Designing a minibinder against an ESX-1 secretion-associated protein

Our starting design is a 74-residue minibinder that lays two helices against a largely helical target, an ESX-1 secretion-associated protein from Actinomycetes.

The target: MAHTGKEFGTDLYGLKQVANSDLPTVSAAYDSAVDKCASARDGVSGISGVPEQFVAEGGAVADKYQRAHDSVIGLLRKTRENLDETAEALNQAADQYAEDDRAAAARLQQLLDDRGTPKPE

The starting binder: MIFIERRLQSALRQNQDFFKELLAVAKDGGASDDFAEAVKEANKANNKAMAKLLKKLRRIEPKIEKRKKKKKKS

Here is the predicted structure of the unmutated complex.
Amino acid sequence: MAHTGKEFGTDLYGLKQVANSDLPTVSAAYDSAVDKCASARDGVSGISGVPEQFVAEGGAVADKYQRAHDSVIGLLRKTRENLDETAEALNQAADQYAEDDRAAAARLQQLLDDRGTPKPE
Amino acid sequence: MIFIERRLQSALRQNQDFFKELLAVAKDGGASDDFAEAVKEANKANNKAMAKLLKKLRRIEPKIEKRKKKKKKS
């Protein structure tokens, strides 16, 4: 009935809120973590007179420190990529569900018209 | 939408696994206080967003299953 479809359309709009607002907010938090990690990594290499424990064993300790940070940066970027893919899948899912339910599609479109497509701040 | 929902659930699990690995590596590597705090804030935001997403999916799931059975019978 029309009320059931309207409720479903509101649910689909909620999915778009997660995809286009909440997940990008998390993505931004990971970008900040990448920046902090890169600064910590570069702080070691940018220090004049690298601490003696980092040059011991032919610089192997400093190399391990940098590789650990590079690995963390890679994981952070991979997590952000996965969040972006999740957001894309959610948008596709919402659109597909709306295509199969005219009342839901009408309600979803009304919410998009009235409130705008959700976006990150 | 078994295919799309399975992809979403897999992505959510993969995000949690990546974060656990990330936190372990950061703590083992002697992370700065600024970096450690940024990772904790990202995890908090991630957990909030995933909880919100799962709640919405669980509310929608029975409605999707109902519609899938109708489509299959056509």

Every structure and binding outcome here is a computer prediction, not a measurement.

The binder's first helix sets Leu8, Phe18, Leu22 and Val25 along the target's stretch from Val72 to Leu90. Its second helix runs past the target's Cys37, Tyr30, Val18 and Phe8, and its lysines and arginines pair with the target's Glu7, Asp11, Asp22, Asp100 and Asp101. Each round makes substitutions in the best binder so far, which we call the reference.

Q: Does the variant with histidine in place of Asp34 and methionine in place of Ala49 improve binding?

A: No; predicted binding is neither better nor worse, so we keep the reference. Met49 settles against the target's Asp22, Leu23 and Val26, which alanine hardly reaches, while His34 gives up a faint contact with target Lys36. Added contact need not bring an advantage.

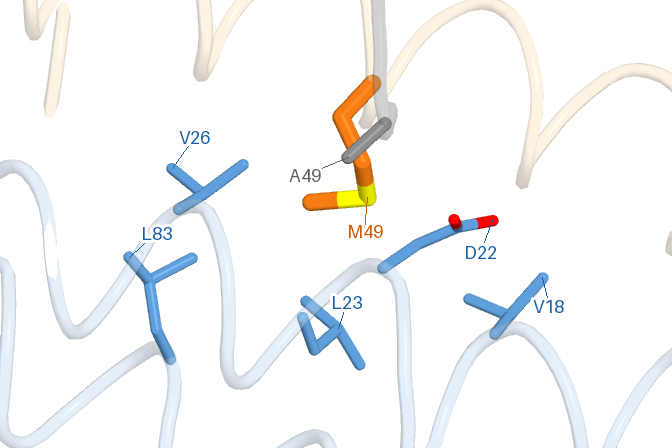
Methionine in place of Ala49 near target Asp22, Leu23 and Val26, with the old side chain gray, the new one orange and the target's residues blue. The close-ups each come from a single predicted structure, whose polar contacts are dashed; the description keeps to bonds found in a majority of the models.

Q: Do serine in place of Met1, alanine in place of Leu22 and valine in place of Ile60 damage binding?

A: They don't; modelled binding is stable, and the reference stands. Ser1 trades side-chain contact with target Tyr97 for a backbone hydrogen bond. Ala22 keeps target Val72 but loses Leu76, and Val60 keeps target Asp11 and Leu15 but loses Phe8. Smaller nonpolar side chains seem tolerable at both sites.

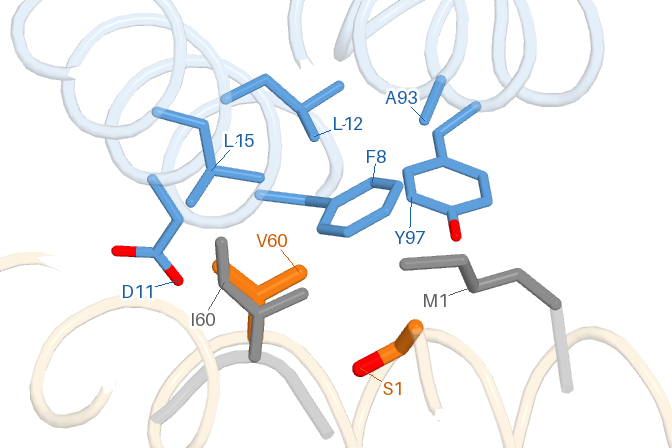
Valine in place of Ile60 and serine in place of Met1, with target Phe8, Asp11, Leu15 and Tyr97.

Q: What should we expect from arginine in place of Ala42 and phenylalanine in place of Leu57?

A: Binding is likely impaired relative to the reference. Ala42 sits against target Ala29 and Tyr30, and Leu57 grazes target Leu15. Larger residues may crowd these spots, but the variant cannot be placed reliably, so its contacts are unknown.

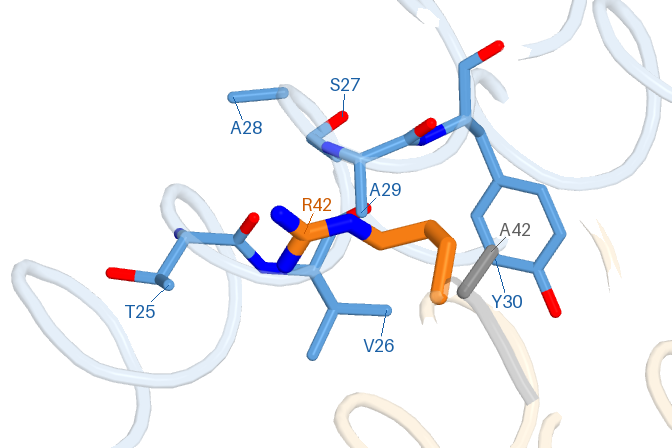
Arginine in place of Ala42, overlaid on the reference pose beside target Val26, Ala29 and Tyr30.

Q: Would we regret ordering glycine in place of Met1, histidine in place of Ala42 and lysine in place of Ala49?

A: Probably; predicted binding gets worse, and the binder's position becomes uncertain. Glycine removes the side chain that meets target Tyr97, histidine adds bulk beside target Ala29 and Tyr30, and lysine brings charge toward target Leu23 and Val26. Any of them could contribute.

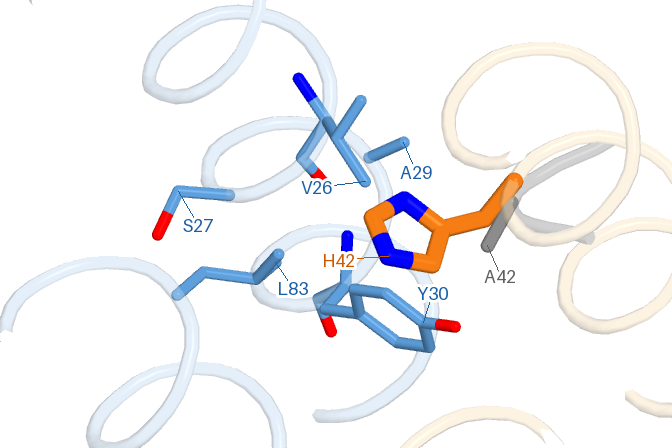
Histidine in place of Ala42, overlaid on the reference pose near target Val26, Ala29 and Tyr30.

Q: Are threonine in place of Asn15 and isoleucine in place of Phe18 an improvement?

A: No; computed binding is about the same, and neither is kept. Asn15 only brushes target Thr79, Asn82 and Leu83, whereas Thr15 hydrogen-bonds to target Tyr30. Position 18 shifts from target Thr79 to Leu75 and Leu76, a rearrangement with no net gain.

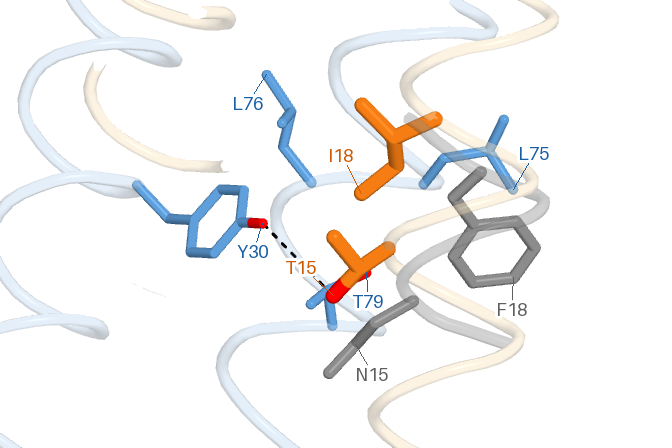
Isoleucine in place of Phe18 and threonine in place of Asn15 near target Tyr30, Leu75, Leu76 and Thr79, with the old binder overlaid on the new pose.

Q: Do isoleucine in place of Ala49, tyrosine in place of Ile60 and arginine in place of Lys71 harm binding?

A: They do; binding is predicted to suffer, and no dependable arrangement emerges. Ile60 fits among target Phe8, Asp11 and Leu15, where tyrosine may be too large. We cannot separate that from the changes facing target Val26 and Asp100.

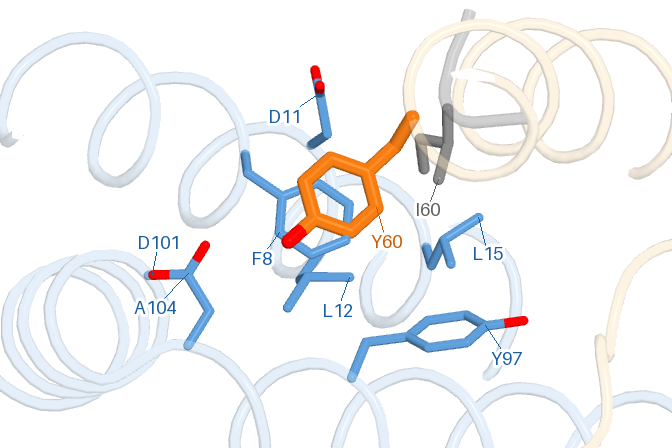
Tyrosine in place of Ile60, overlaid on the reference pose among target Phe8, Asp11, Leu15 and Tyr97.

Q: What is the expected outcome of tyrosine in place of Phe19 and isoleucine in place of Val25?

A: It is likely comparable to the reference, which stays. Position 19 loses its contact with target Tyr30, and position 25 moves from target Val72 to Ala68. Neither original contact appears essential.

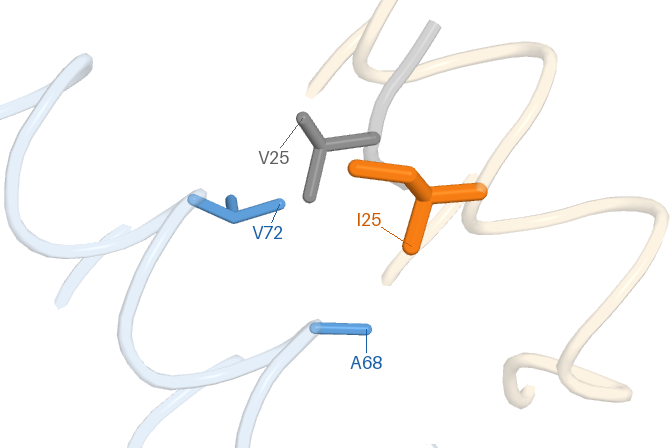
Isoleucine in place of Val25, with target Ala68 and Val72.

Q: Would threonine in place of Val39 and asparagine in place of Lys71 be an order to regret?

A: Not really; predicted binding is about unchanged, and we keep the reference. Thr39 gains a light touch on target Ala33, while neutral Asn71 gives up the salt bridge to target Asp100, suggesting that this pairing is dispensable.

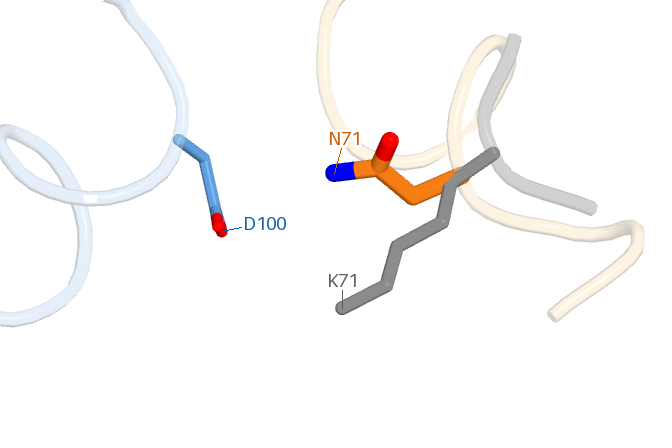
Asparagine in place of Lys71, with target Asp100.

Q: Does tyrosine in place of both Ala38 and Leu53 improve binding?

A: No, the prediction is a regression. Ala38 lies against target Ala33 and Lys36, and Leu53 against target Val18 and Leu90. Aromatic rings may overfill those spaces, though the variant's placement is too uncertain to show it.

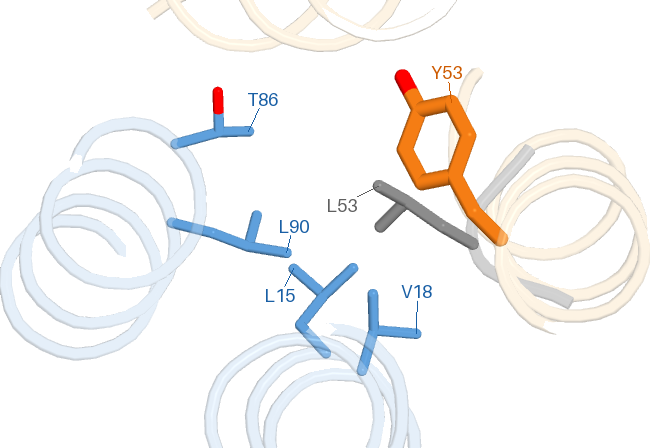
Tyrosine in place of Leu53, with target Leu15, Val18, Thr86 and Leu90.

Q: Do leucine in place of Phe18, leucine in place of Ala49 and arginine in place of Lys66 damage binding?

A: They don't; predicted binding improves greatly, and this becomes the reference. Leu18 keeps target Thr79 and adds Lys78 and Asn82. Leu49 fills out alanine's faint contact with target Asp22, Leu23 and Val26, while Arg66 just reaches target His3. Elsewhere, binder Arg7 gains a salt bridge to target Glu88. The leucines plausibly improve the fit, but methionine reaches the same patch as Leu49 in the first round without benefit, so filling it is not a full explanation.

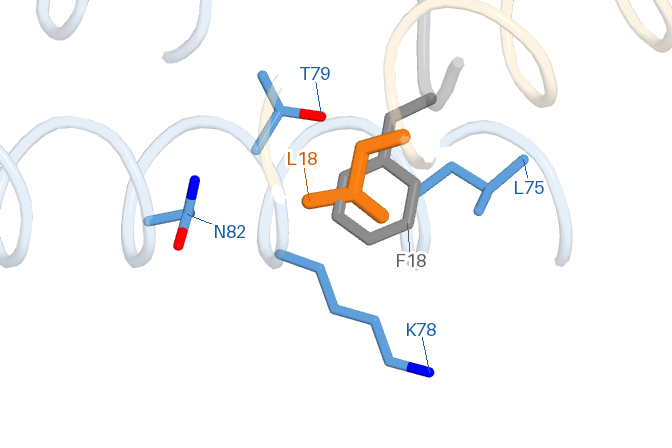
Leucine in place of Phe18, with target Leu75, Lys78, Thr79 and Asn82.

Q: What do we expect of glutamate in place of Arg7 and arginine in place of Asn46?

A: Binding is predicted to be severely impaired relative to the reference. Arg7 pairs with target Glu85 and Glu88, whereas Glu7 holds no lasting contact, plausibly because like charges repel. Arg46 still meets target Tyr30 but loses asparagine's hydrogen bond to it, along with the contact to target Val26.

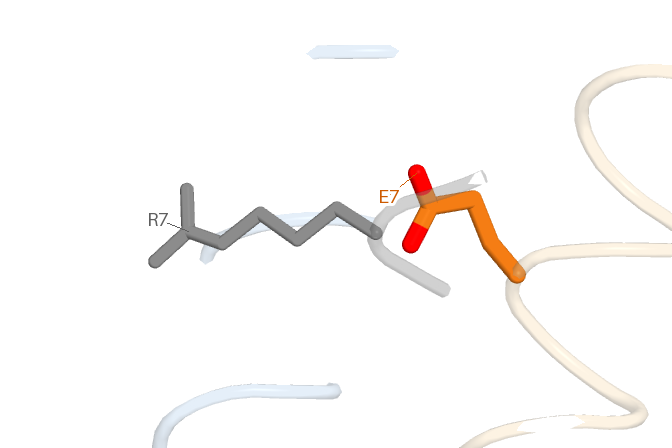
Glutamate in place of Arg7, with the old binder overlaid on the new pose and no target residue close enough to draw.

Q: Would we regret leucine in place of Ala31 and tyrosine in place of Lys63?

A: No, modelled binding improves, and both join the reference. From a loop where alanine only skims target Tyr65 and His69, Leu31 reaches target Val72. Tyr63 gives up lysine's salt bridges to target Glu7 and Asp11 and rests against target Thr4 and Phe8. Together, the added nonpolar surfaces may outweigh the lost charge pairs.

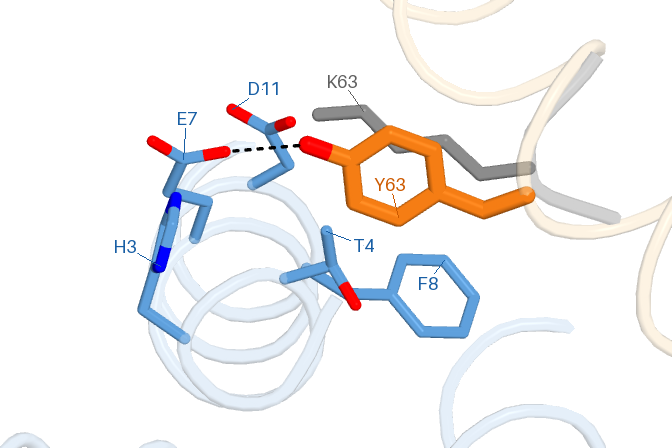
Tyrosine in place of Lys63, with target His3, Thr4, Glu7, Phe8 and Asp11.

Q: Are arginine in place of Leu22 and phenylalanine in place of Leu49 an improvement?

A: No, a large predicted regression. Arg22 hydrogen-bonds to target Tyr30 and Thr79, but it loses target Leu76 and puts charge in a greasy site. Phe49 leaves target Asp22 and adds target Val18 and Leu83. Buried charge or excess bulk could cost more than these new contacts return.

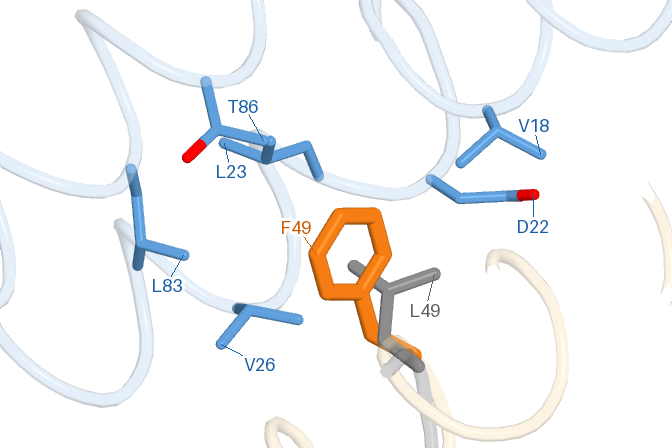
Phenylalanine in place of Leu49, with target Val18, Asp22, Leu23, Val26 and Leu83.

Q: Do phenylalanine in place of Leu22 and glycine in place of Ile60 hurt binding?

A: They do; computed binding suffers badly. Phe22 meets target Val72 instead of Leu75 and Leu76. Gly60 loses target Phe8 and Tyr97 and scarcely reaches Asp11. Glycine also tends to destabilize helices, though the ring at position 22 may share the blame.

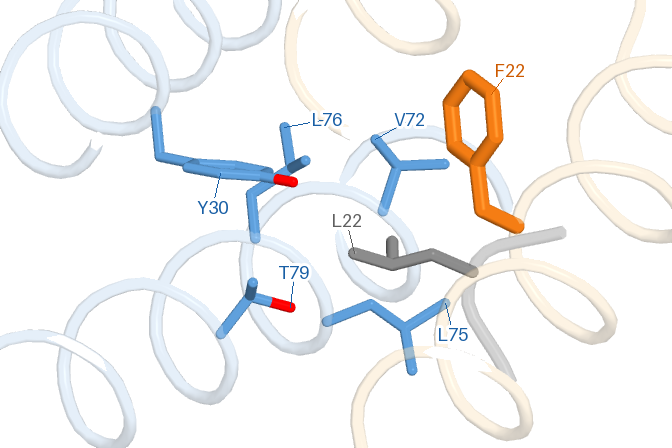
Phenylalanine in place of Leu22, with target Val72, Leu75 and Leu76.

Q: How should serine in place of Glu5 and lysine in place of Ala11 fare?

A: Binding is expected to improve, and this variant becomes the reference. Lys11 keeps alanine's backbone hydrogen bond to target Asn82 and its contact with target Thr86. It adds a salt bridge to target Glu85, which binder Arg7 gives up. Ser5 largely withdraws from target Ala93 and Tyr97. Both substitutions make the binder more positive, which may suit this acidic stretch.

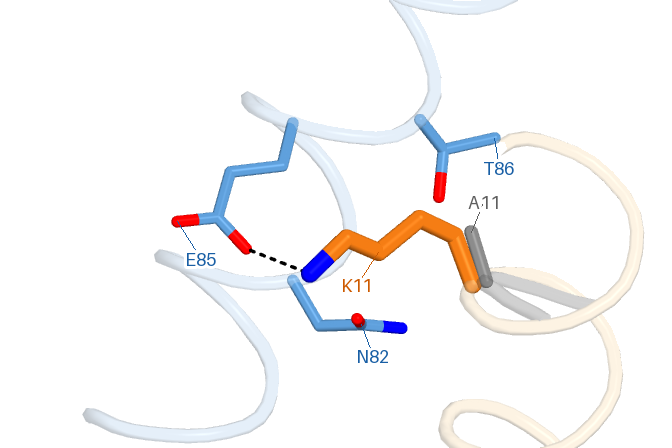
Lysine in place of Ala11, with target Asn82, Glu85 and Thr86.

Q: Would we regret ordering valine in place of Leu18 and lysine in place of Leu22?

A: Probably; predicted binding gets far worse. Val18 exchanges target Lys78 and Thr79 for Leu75. Lys22 hydrogen-bonds to target Thr79 but loses Leu76, much as arginine does, again suggesting that charge is costly here.

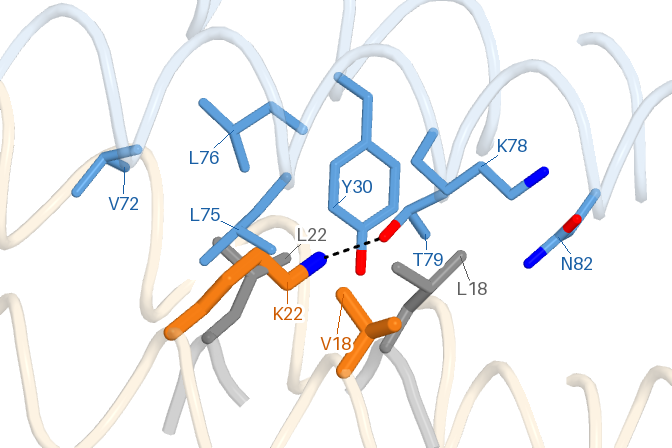
Lysine in place of Leu22 and valine in place of Leu18, with target Leu75, Leu76, Lys78 and Thr79.

Q: Do glutamine in place of Glu21 and methionine in place of Lys56 improve binding?

A: No; modelled binding is neither better nor worse, and the reference stands. Gln21 touches target Leu75 as glutamate does. Met56 keeps target Val18 and adds Gly14 and Leu15. Neither original charge seems critical.

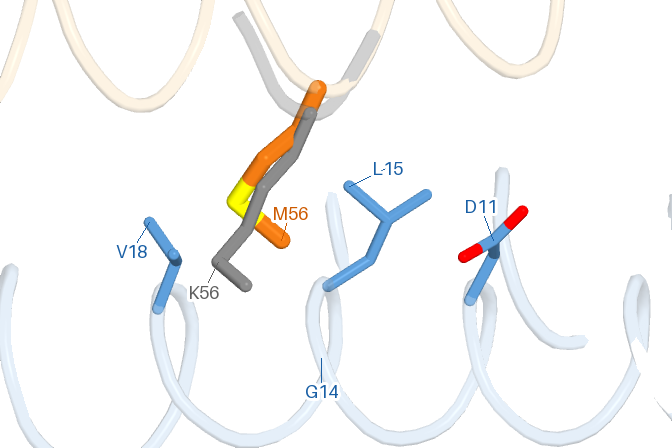
Methionine in place of Lys56, with target Gly14, Leu15 and Val18.

Q: Do histidine in place of Asn43, glutamate in place of Asn46 and valine in place of Ile64 damage binding?

A: They do; predicted binding falls sharply. His43 loses a hydrogen bond to target Tyr30, and Val64 keeps target Tyr97 but loses Phe8. Glu46 retains its hydrogen bond to target Tyr30, yet sets a charge against the target's nonpolar Val26 and Leu83, which may be unfavorable.

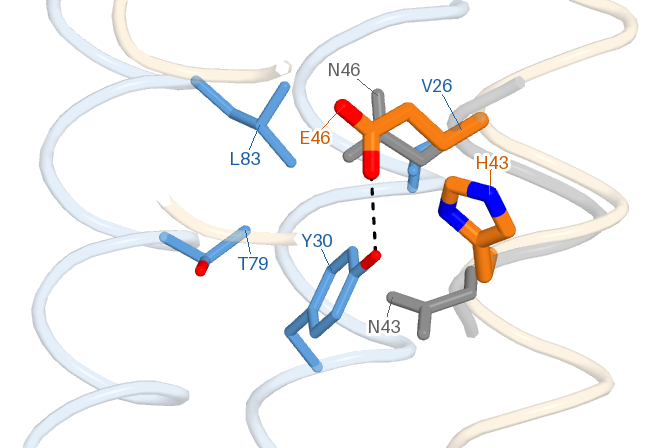
Glutamate in place of Asn46 and histidine in place of Asn43, with target Val26, Tyr30 and Leu83.

The best design overall comes from round fifteen: MIFISRRLQSKLRQNQDLFKELLAVAKDGGLSDDFAEAVKEANKANNKLMAKLLKKLRRIEPYIERRKKKKKKS

It carries Ser5, Lys11, Leu18, Leu31, Leu49, Tyr63 and Arg66. It is predicted to bind far better than the start, with a confidently modelled interface.

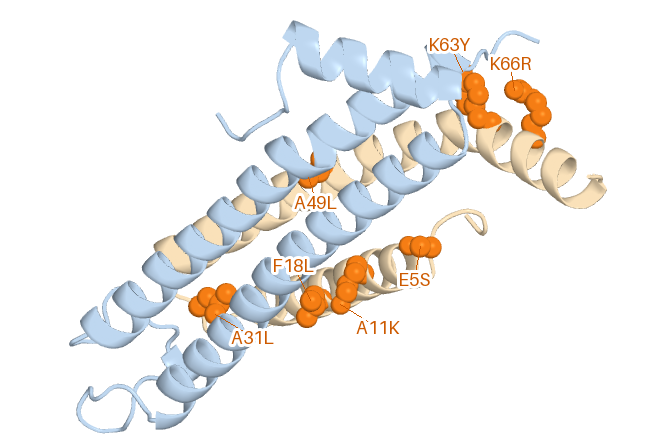
The whole final complex, with the target pale blue, the binder pale orange and side chains that differ from the start as orange spheres.

So what does this target want? No substitution is tested alone, so the lessons for individual positions are inferences. On the binder's first helix, the predictions favor positive residues at 7 and 11, facing target Glu88 and Glu85, and leucines at 18 and 22, along target Leu75 to Thr79. In the connecting loop, they favor leucine at 31, reaching target Val72.

On the second helix, they favor small residues at 38 and 42, neutral asparagines at 43 and 46 to hydrogen-bond with target Tyr30, and leucines at 49 and 53 for the nonpolar surface around target Val18, Leu23 and Val26. Binder Ile60, Tyr63 and Ile64 then gather around target Phe8.

The predictions argue against bulk at binder positions 38 and 42, charge at 22 or 46, an acid at 7, aromatic rings at 22, 49 or 53, and either glycine or tyrosine at 60. Overall, they favor moderately sized nonpolar side chains in the core of the interface, with complementary charges at its edge.